The surface this nanobody covers on the PX domain-containing protein of Entamoeba histolytica is built mainly from helices, with adjoining strands and loops. It mixes nonpolar side chains with a few charged and polar ones. The structures and binding effects described here all come from computation, and none has been measured.

Target sequence: MNGILGFDIKVTQFTQIEKVDYYQIELFINGIKRKQILRRYNDLSKFNEELTNKFGNLIPSFPPATVYFIKPTQEQRMVDFQIYFSGICLHPEVCLSQELASFFDSNN

Starting nanobody: QVQLVESGGGLVQAGGSLRLSCAASGFTFSTEAIAWYRQAPGKEREWVAAIGPVEYMIKYADSVKGRFTISRDNAKNTVYLQMNSLKPEDTAVYYCYVYLGDKYWGQGTQVTVSA

Predicted starting complex, target first:
């Protein structure tokens, strides 16, 4: 059976809670969803700072809060965050780190 | 003083199996992700499999999915790579790898798969 083996991170939807955009981030192991969390931009920015402190240049560029002084749409941010997490997963030492595991285990 | 020591390589016929081990020392093994890379002659070193601090946090390269299994034993500070259904394309030096603010590699173990 050539099923999916391994660890994937998907940014699957956004929702608004009290006028703040939250993004749903899902962890899949062997094609089975194992964890699901909601995070806002500032949560992800803080997580990126933590990862960058440990892993330096292995961490891809984090999406800026604005592009040409304009806040990206929720749809664009989903794409940007998916690209970010896909870039993290090019580096197994980051993707499978304790820091990433703790990020999925924290309760927001 | 970080040390990674690979073993278990050798010559095997296509379709056969080998089990590689990576013994680690000089760092807190149980909290780190460990990876296997390989390098065939004339090619760049490529990622094969990795395992995080929690055993189910595992990822494989597409070329080895379904054939290779990575595991770890924290009591022995050792990572294993079970390689089944080996192909000549799997012929390479296999390296154990950890990132601890810098990249650390073992010396490698040769795997040769004959047709």
């Amino acid at each position: 059976m050539n099923g999916i083996l391994g660890f994937d991170i998907k940014v699957t939807q956004f929702t608004q809670i009290e006028k703040v955009d939250y993004y749903q981030i899902e962890l899949f192991i062997n094609g089975i969803k194992r964890k699901q969390i909601l995070r806002r931009y500032n949560d992800l920015s803080k997580f990126n700072e933590e990862l960058t402190n440990k892993f330096g240049n292995l961490i891809p560029s984090f999406p800026p809060a604005t592009v040409y002084f304009i806040k990206p749409t929720q749809e664009q941010r989903m794409v940007d965050f998916q690209i970010y997490f896909s870039g993290i997963c090019l580096h197994p030492e980051v993707c499978l780190s304790q820091e990433l595991a703790s990020f999925f285990d924290s309760n927001n | 003083q970080v040390q990674l020591v690979e073993s278990g390589g050798g010559l095997v016929q296509a379709g056969g199996s080998l089990r590689l081990s990576c013994a680690a020392s000089g760092f807190t093994f149980s909290t780190e992700a460990i990876a296997w890379y390989r390098q065939a002659p004339g090619k760049e070193r490529e990622w094969v499999a990795a395992i995080g601090p929690v055993e189910y946090m595992i990822k494989y390269a597409d070329s080895v999915k379904g054939r290779f299994t990575i595991s770890r034993d924290n009591a022995k500070n050792t990572v294993y790579l079970q390689m089944n259904s080996l192909k000549p394309e799997d012929t390479a030096v296999y390296y154990c790898y950890v990132y601890l603010g810098d990249k650390y590699w073992g010396q490698g173990t040769q795997v040769t798969v004959s047709a």

Residues are numbered sequentially along each chain, not by an antibody scheme. The binder's CDR1 starts with a salt bridge from Glu32 to target Lys54, and with Ala33 against target Leu96. Framework Trp47 rests on target Pro92. CDR2 reaches target Phe7, Ile29, Pro92, Leu96, Gln98 and Ala101, while CDR3 meets target Phe55, Leu58 and Glu93. Each mutant is made from the best design so far, initially the starting nanobody, and is compared with it.

## Mutant 1: Pro53Met

Pro53Met is predicted to be strongly unfavorable for binding. The binder's Pro53, in CDR2, lies against target Gln98, whereas the mutant cannot be placed reliably on the target. Proline restricts the backbone, so a long, flexible methionine may loosen the loop or crowd this contact.

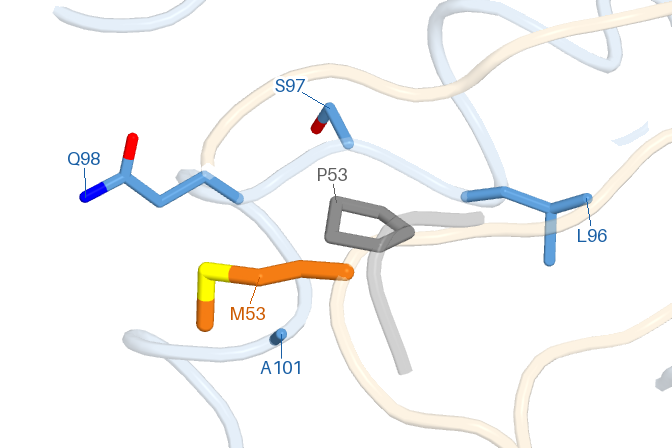
Pro53Met beside target Leu96, Ser97, Gln98 and Ala101, with the old side chain gray, the new one orange and the target's residues blue. Each close-up shows one of several predicted models, with close polar atoms joined by dashes; some don't hold up in repeat predictions, and the text doesn't count them.

## Mutant 2: Tyr56Glu

The Tyr56Glu variant has much weaker predicted binding than the best design so far. The CDR2 tyrosine leans on Ile29 in a target strand, and with glutamate no dependable binding geometry emerges. A carboxylate is probably a poor substitute for a broad ring against this nonpolar side chain.

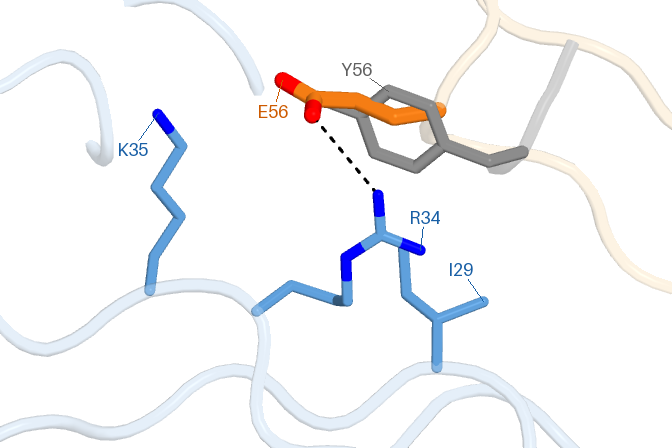
Tyr56Glu with target Ile29, Arg34 and Lys35.

## Mutant 3: Ile51Trp

The binder bearing Ile51Trp is modelled to engage the target far less tightly. Ile51 in CDR2 only grazes target Leu96, so little direct contact is at stake, yet the mutant's position becomes uncertain. This residue usually faces into a nanobody's fold, where tryptophan may be too bulky.

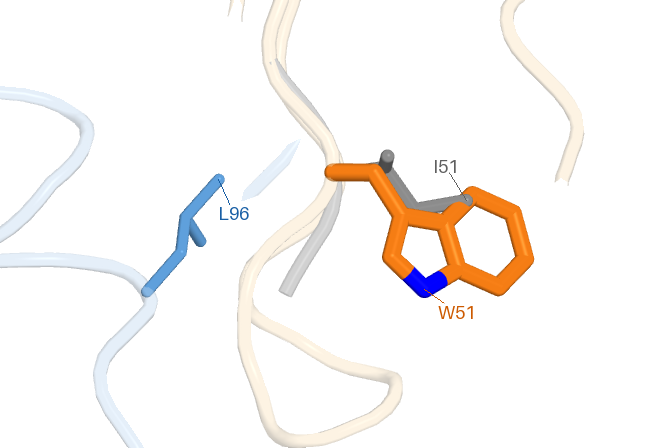
Ile51Trp near target Leu96, with the variant laid onto the earlier design's pose.

## Mutant 4: Tyr56Gln + Tyr99Arg

For the binder carrying Tyr56Gln + Tyr99Arg, predicted association is heavily disfavored. Besides the ring that meets target Ile29, it gives up CDR3 Tyr99, which contacts target Phe55, Leu58 and Glu93 and hydrogen-bonds to the Phe55 backbone. No trustworthy arrangement remains. Losing either aromatic surface could be responsible, and this mutant cannot separate them.

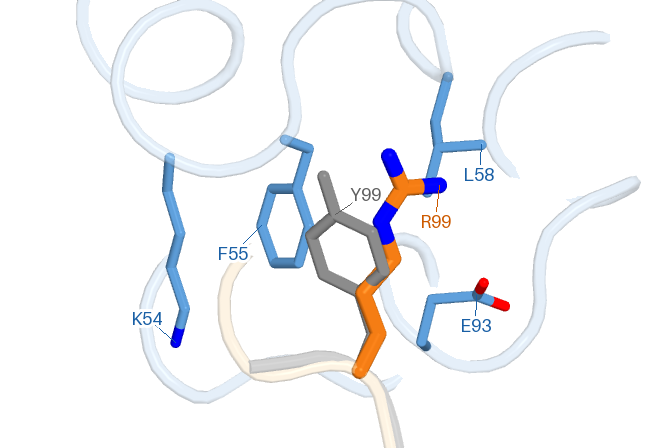
Tyr99Arg near target Lys54, Phe55, Leu58 and Glu93, with the variant laid onto the earlier design's pose.

## Mutant 5: Ile51Gly + Gly52Ser

Ile51Gly + Gly52Ser is computed to be very unfavorable. Both original CDR2 residues merely brush target Leu96, and the mutant has no well-defined placement. Such slight contacts do not explain the loss. Removing the isoleucine could leave a cavity, or serine could disturb a backbone shape that needs glycine.

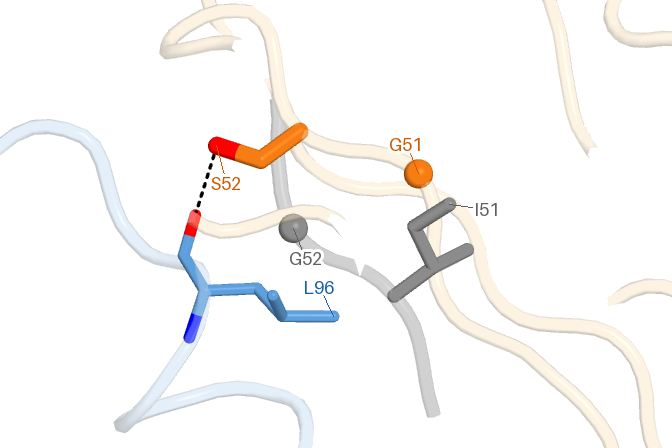
Ile51Gly + Gly52Ser near target Leu96.

## Mutant 6: Tyr56Leu

With Tyr56Leu, expected binding is much weaker than that of the best design so far. Leucine might seem a natural partner for target Ile29, but the tyrosine's contact gives way to an unresolved complex. Since glutamate also does poorly, the position seems to need more than hydrophobicity, perhaps the reach and flat face of a ring.

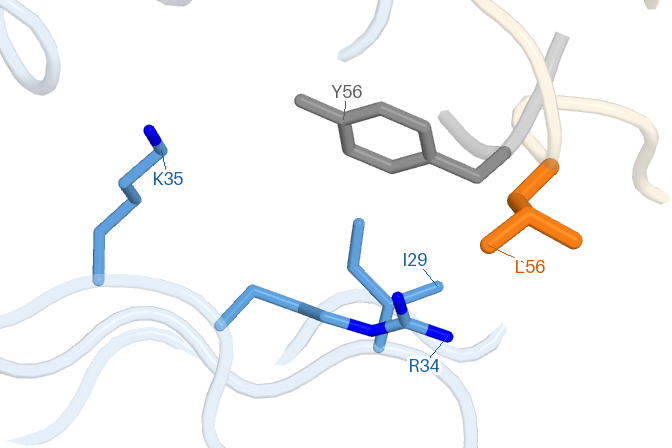
Tyr56Leu with target Ile29, Arg34 and Lys35.

## Mutant 7: Glu32Tyr + Val54Pro

A binder with Glu32Tyr + Val54Pro is predicted to hold the target far less tightly, and its placement is unreliable. The first swap removes the CDR1 charge that pairs with target Lys54. The second puts proline at a CDR2 position with no consistent target contact, directly after another proline. Either the lost salt bridge or a strained loop could account for the result.

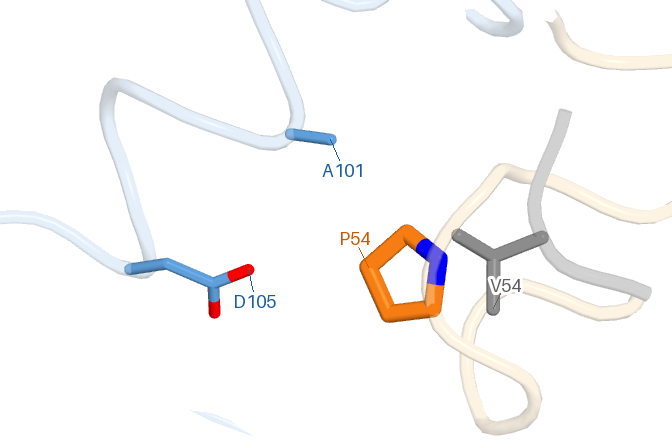
Val54Pro near target Ala101 and Asp105.

## Mutant 8: Ile58Thr

For Ile58Thr, modelled association is disfavored relative to the best design so far. The CDR2 isoleucine makes only glancing contact with target Phe7 and Leu96, and the threonine variant cannot be positioned with confidence. The contacts offer little explanation, though a smaller, more polar residue may support the loop less well.

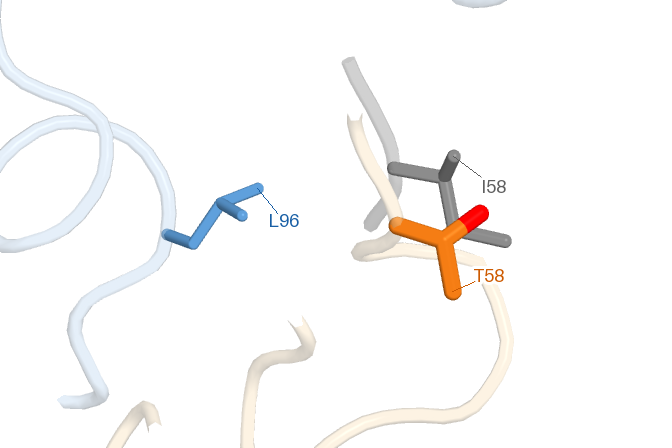
Ile58Thr near target Leu96.

## Mutant 9: Lys59Leu

Lys59Leu is predicted to be favorable. The CDR2 lysine hydrogen-bonds to the backbone of target Phe7, whereas leucine nestles against target Leu5, Gly6, Phe7 and Leu96. This patch is nonpolar, so covering it plausibly repays the lost bond. Binder Trp47 also gains target Leu5 and binder Tyr56 gains target Lys35, while binder Ala50 leaves target Pro92. The swap is carried forward.

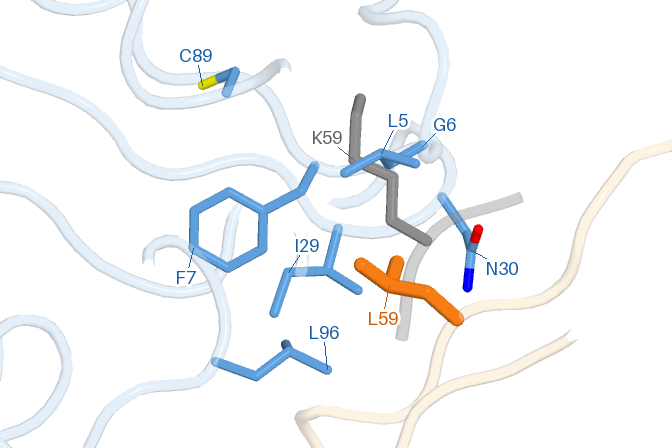
Lys59Leu among target Leu5, Gly6, Phe7, Ile29 and Leu96.

## Mutant 10: Glu32Asp + Met57Lys

The Glu32Asp + Met57Lys variant has weaker computed binding than the Lys59Leu design. Aspartate keeps the salt bridge to target Lys54. In CDR2, however, Met57 lies against target Leu96 and Ala101, while lysine only skims Leu96. Binder Pro53 and Leu59 lose target Gln98 and Gly6 respectively, although binder Tyr99 regains its backbone hydrogen bond. A charge on the nonpolar patch is the likelier cause, but neither swap is tested alone.

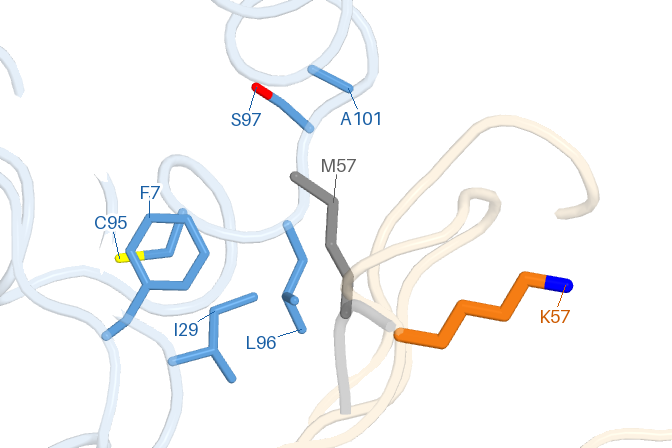
Met57Lys near target Phe7, Ile29, Leu96 and Ala101.

## Mutant 11: Ile51Val

The binder bearing Ile51Val is expected to engage the target about as tightly as the best design so far. Valine, like isoleucine, only grazes target Leu96. Set beside the tryptophan result, this suggests that a modest, branched side chain suffices to support the fold. Ile51 stays.

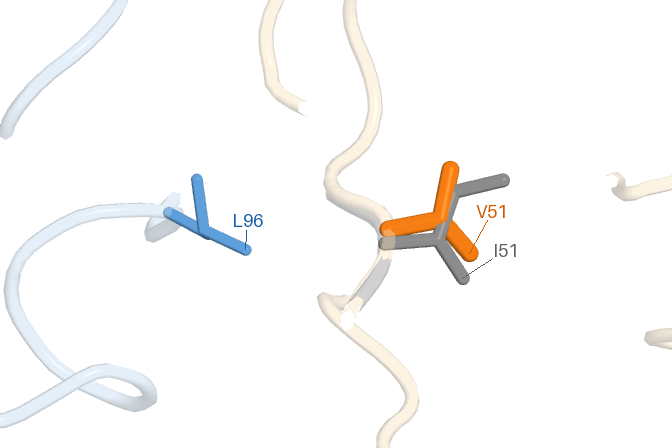
Ile51Val near target Leu96.

## Mutant 12: Tyr99Lys

For the binder carrying Tyr99Lys, predicted association is strongly disfavored. The tyrosine rests on target Phe55 and Glu93, and with lysine no convincing complex forms. A positive charge near that glutamate looks attractive, but it apparently cannot replace the ring's packing. The earlier double mutant with arginine here fits this reading.

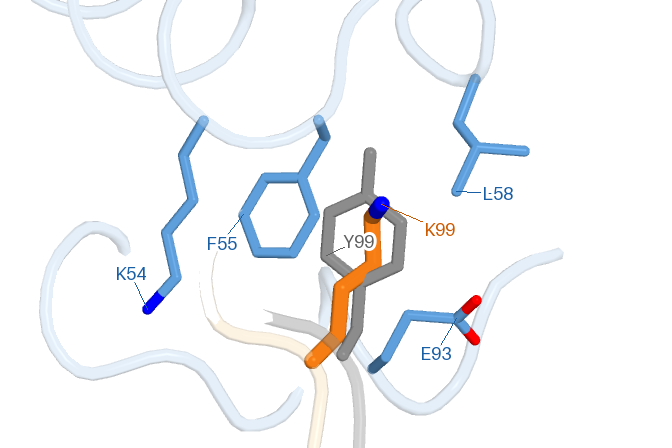
Tyr99Lys with target Lys54, Phe55, Leu58 and Glu93.

## Mutant 13: Gly101Tyr

Gly101Tyr is computed to be favorable. The CDR3 glycine hardly reaches target Lys54, while tyrosine lies along both Asn53 and Lys54 of that helix. Binder Tyr99 also recovers its hydrogen bond to the target's Phe55 backbone. The ring probably helps by covering the lysine's hydrocarbon stem and extending the interface. This swap joins Lys59Leu in the best design so far.

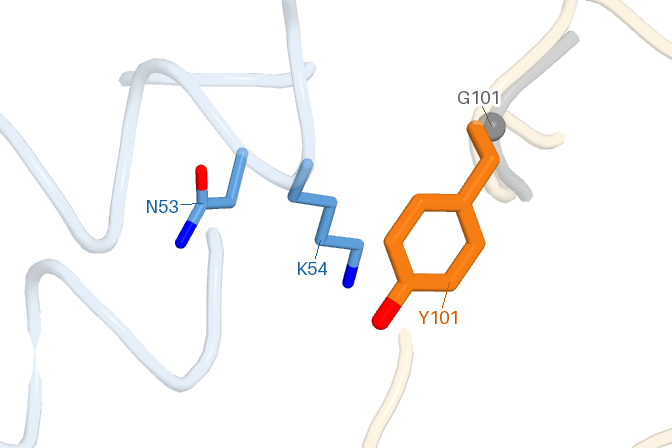
Gly101Tyr beside target Asn53 and Lys54.

## Mutant 14: Leu59Arg

With Leu59Arg, modelled binding is much weaker than that of the best design so far. Of leucine's target partners, Leu5, Gly6, Phe7 and Leu96, arginine keeps only Phe7. Binder Trp47 also slips off target Pro92. Like the original lysine, a long, charged side chain appears ill suited to this greasy patch.

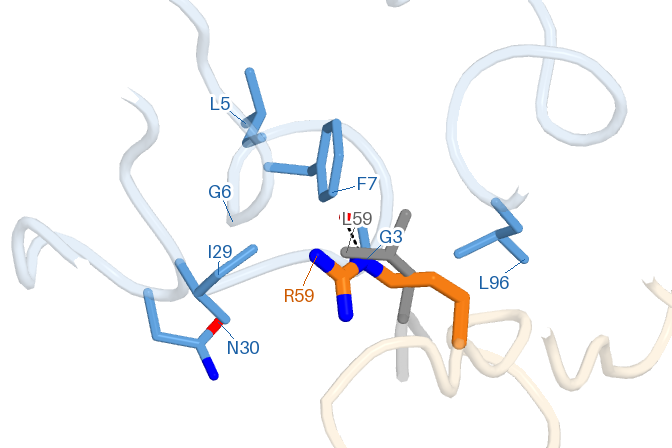
Leu59Arg among target Leu5, Gly6, Phe7, Ile29 and Leu96.

## Mutant 15: Tyr56Trp

The Tyr56Trp binder is predicted to engage the target about as tightly as the best design so far. Tryptophan keeps target Ile29 and Lys35, gives up Arg34, and adds Leu27 and Ala101. Binder Met57 gains target Leu100, and binder Lys65 hydrogen-bonds to target Asn30, but binder Leu59 and Tyr101 lose target Gly6 and Asn53 respectively. These exchanges seem to cancel, supporting the idea that a large aromatic is what matters here. Tyr56 stays.

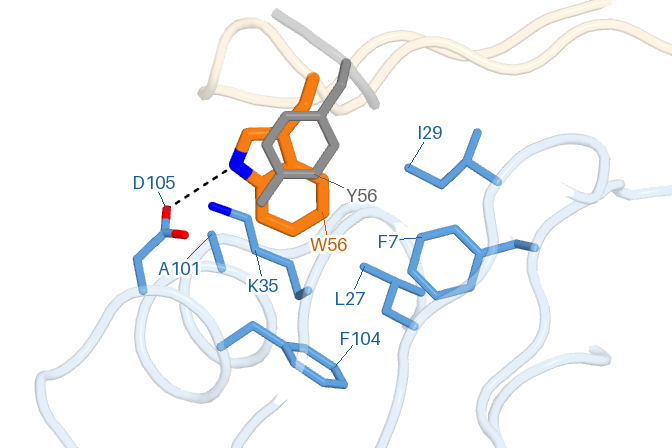
Tyr56Trp among target Leu27, Ile29, Lys35 and Ala101.

## Mutant 16: Thr31His + Leu59Met

For Thr31His + Leu59Met, expected association is disfavored. Histidine in CDR1 brushes target Gln98 just as threonine does. Methionine keeps all of leucine's partners and adds target Ile29, while binder Tyr101 loses target Asn53. The contacts do not clearly explain the decline, and it cannot be assigned to either swap. Touching more of the target evidently need not improve a prediction.

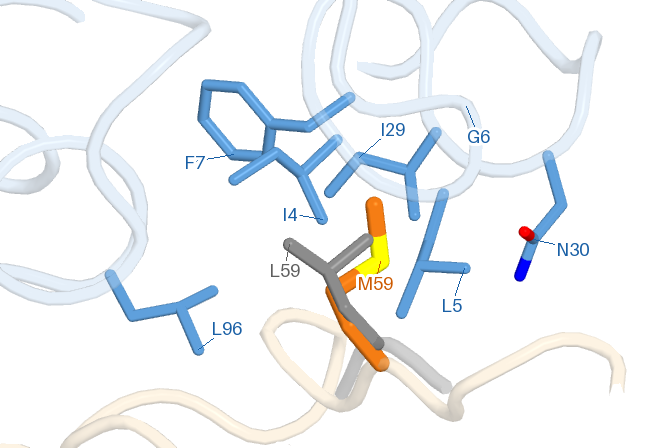
Leu59Met among target Leu5, Gly6, Phe7, Ile29 and Leu96.

## Mutant 17: Ala35Leu + Tyr97Lys

Ala35Leu + Tyr97Lys is predicted to be favorable. Ala35 in CDR1 has no consistent target contact, whereas leucine reaches target Pro92 and Glu93. In CDR3, Tyr97 lies against target Glu93 and hydrogen-bonds to it, and lysine replaces this with a salt bridge. Leucine may fill empty space while lysine complements the charge, but the gain belongs to the pair. Both swaps are kept.

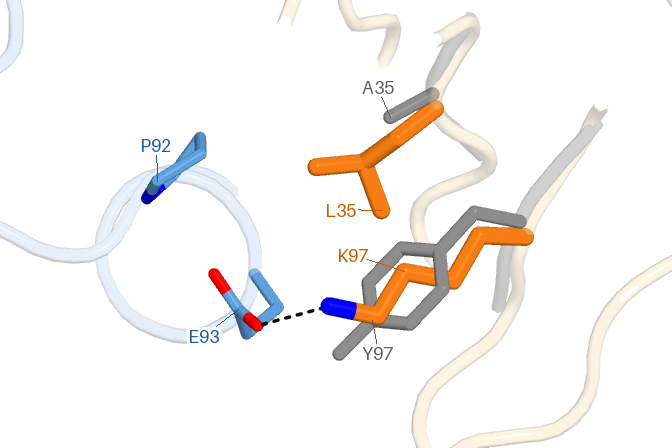
Ala35Leu + Tyr97Lys beside target Pro92 and Glu93.

## The design and its target

The best design overall carries Ala35Leu + Lys59Leu + Tyr97Lys + Gly101Tyr. Its predicted binding is far better than that of the starting nanobody, and its interface is modelled with confidence.

Final sequence: QVQLVESGGGLVQAGGSLRLSCAASGFTFSTEAILWYRQAPGKEREWVAAIGPVEYMILYADSVKGRFTISRDNAKNTVYLQMNSLKPEDTAVYYCKVYLYDKYWGQGTQVTVSA

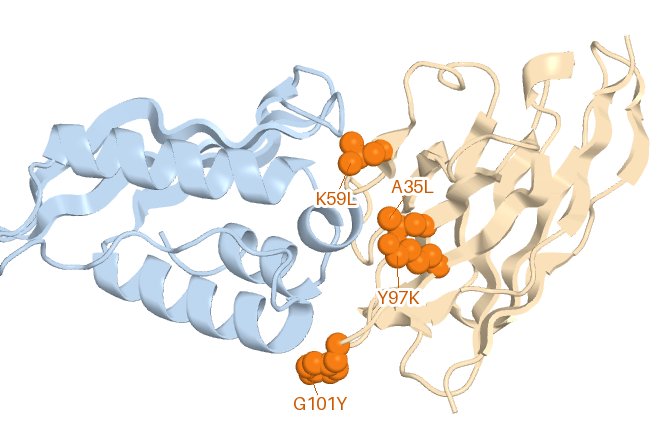
The whole final complex, with the target pale blue, the binder pale orange and the side chains that differ from the start as orange spheres.

The predictions favor nonpolar cover for the target patch around Phe7, Leu96 and Ala101, supplied by binder Leu59 and Met57, with Ala33 alongside. They favor aromatic rings at three binder positions: tyrosine or tryptophan at 56 against target Ile29 and Lys35, tyrosine at 99 against target Phe55, and tyrosine at 101 along target Asn53 and Lys54.

Charges appear to suit the binder where they meet an opposite charge, with an acid at 32 for target Lys54 and lysine at 97 for target Glu93. The latter is supported only together with binder Leu35, which joins Trp47 on target Pro92.

The predictions argue against positive charges at binder positions 59 and 99, and probably 57, and against giving up the ring at 56. They also favor preserving the residues that seem to shape CDR2: Pro53, Ile58, and isoleucine or valine at 51, even though the last two positions make almost no contact with the target.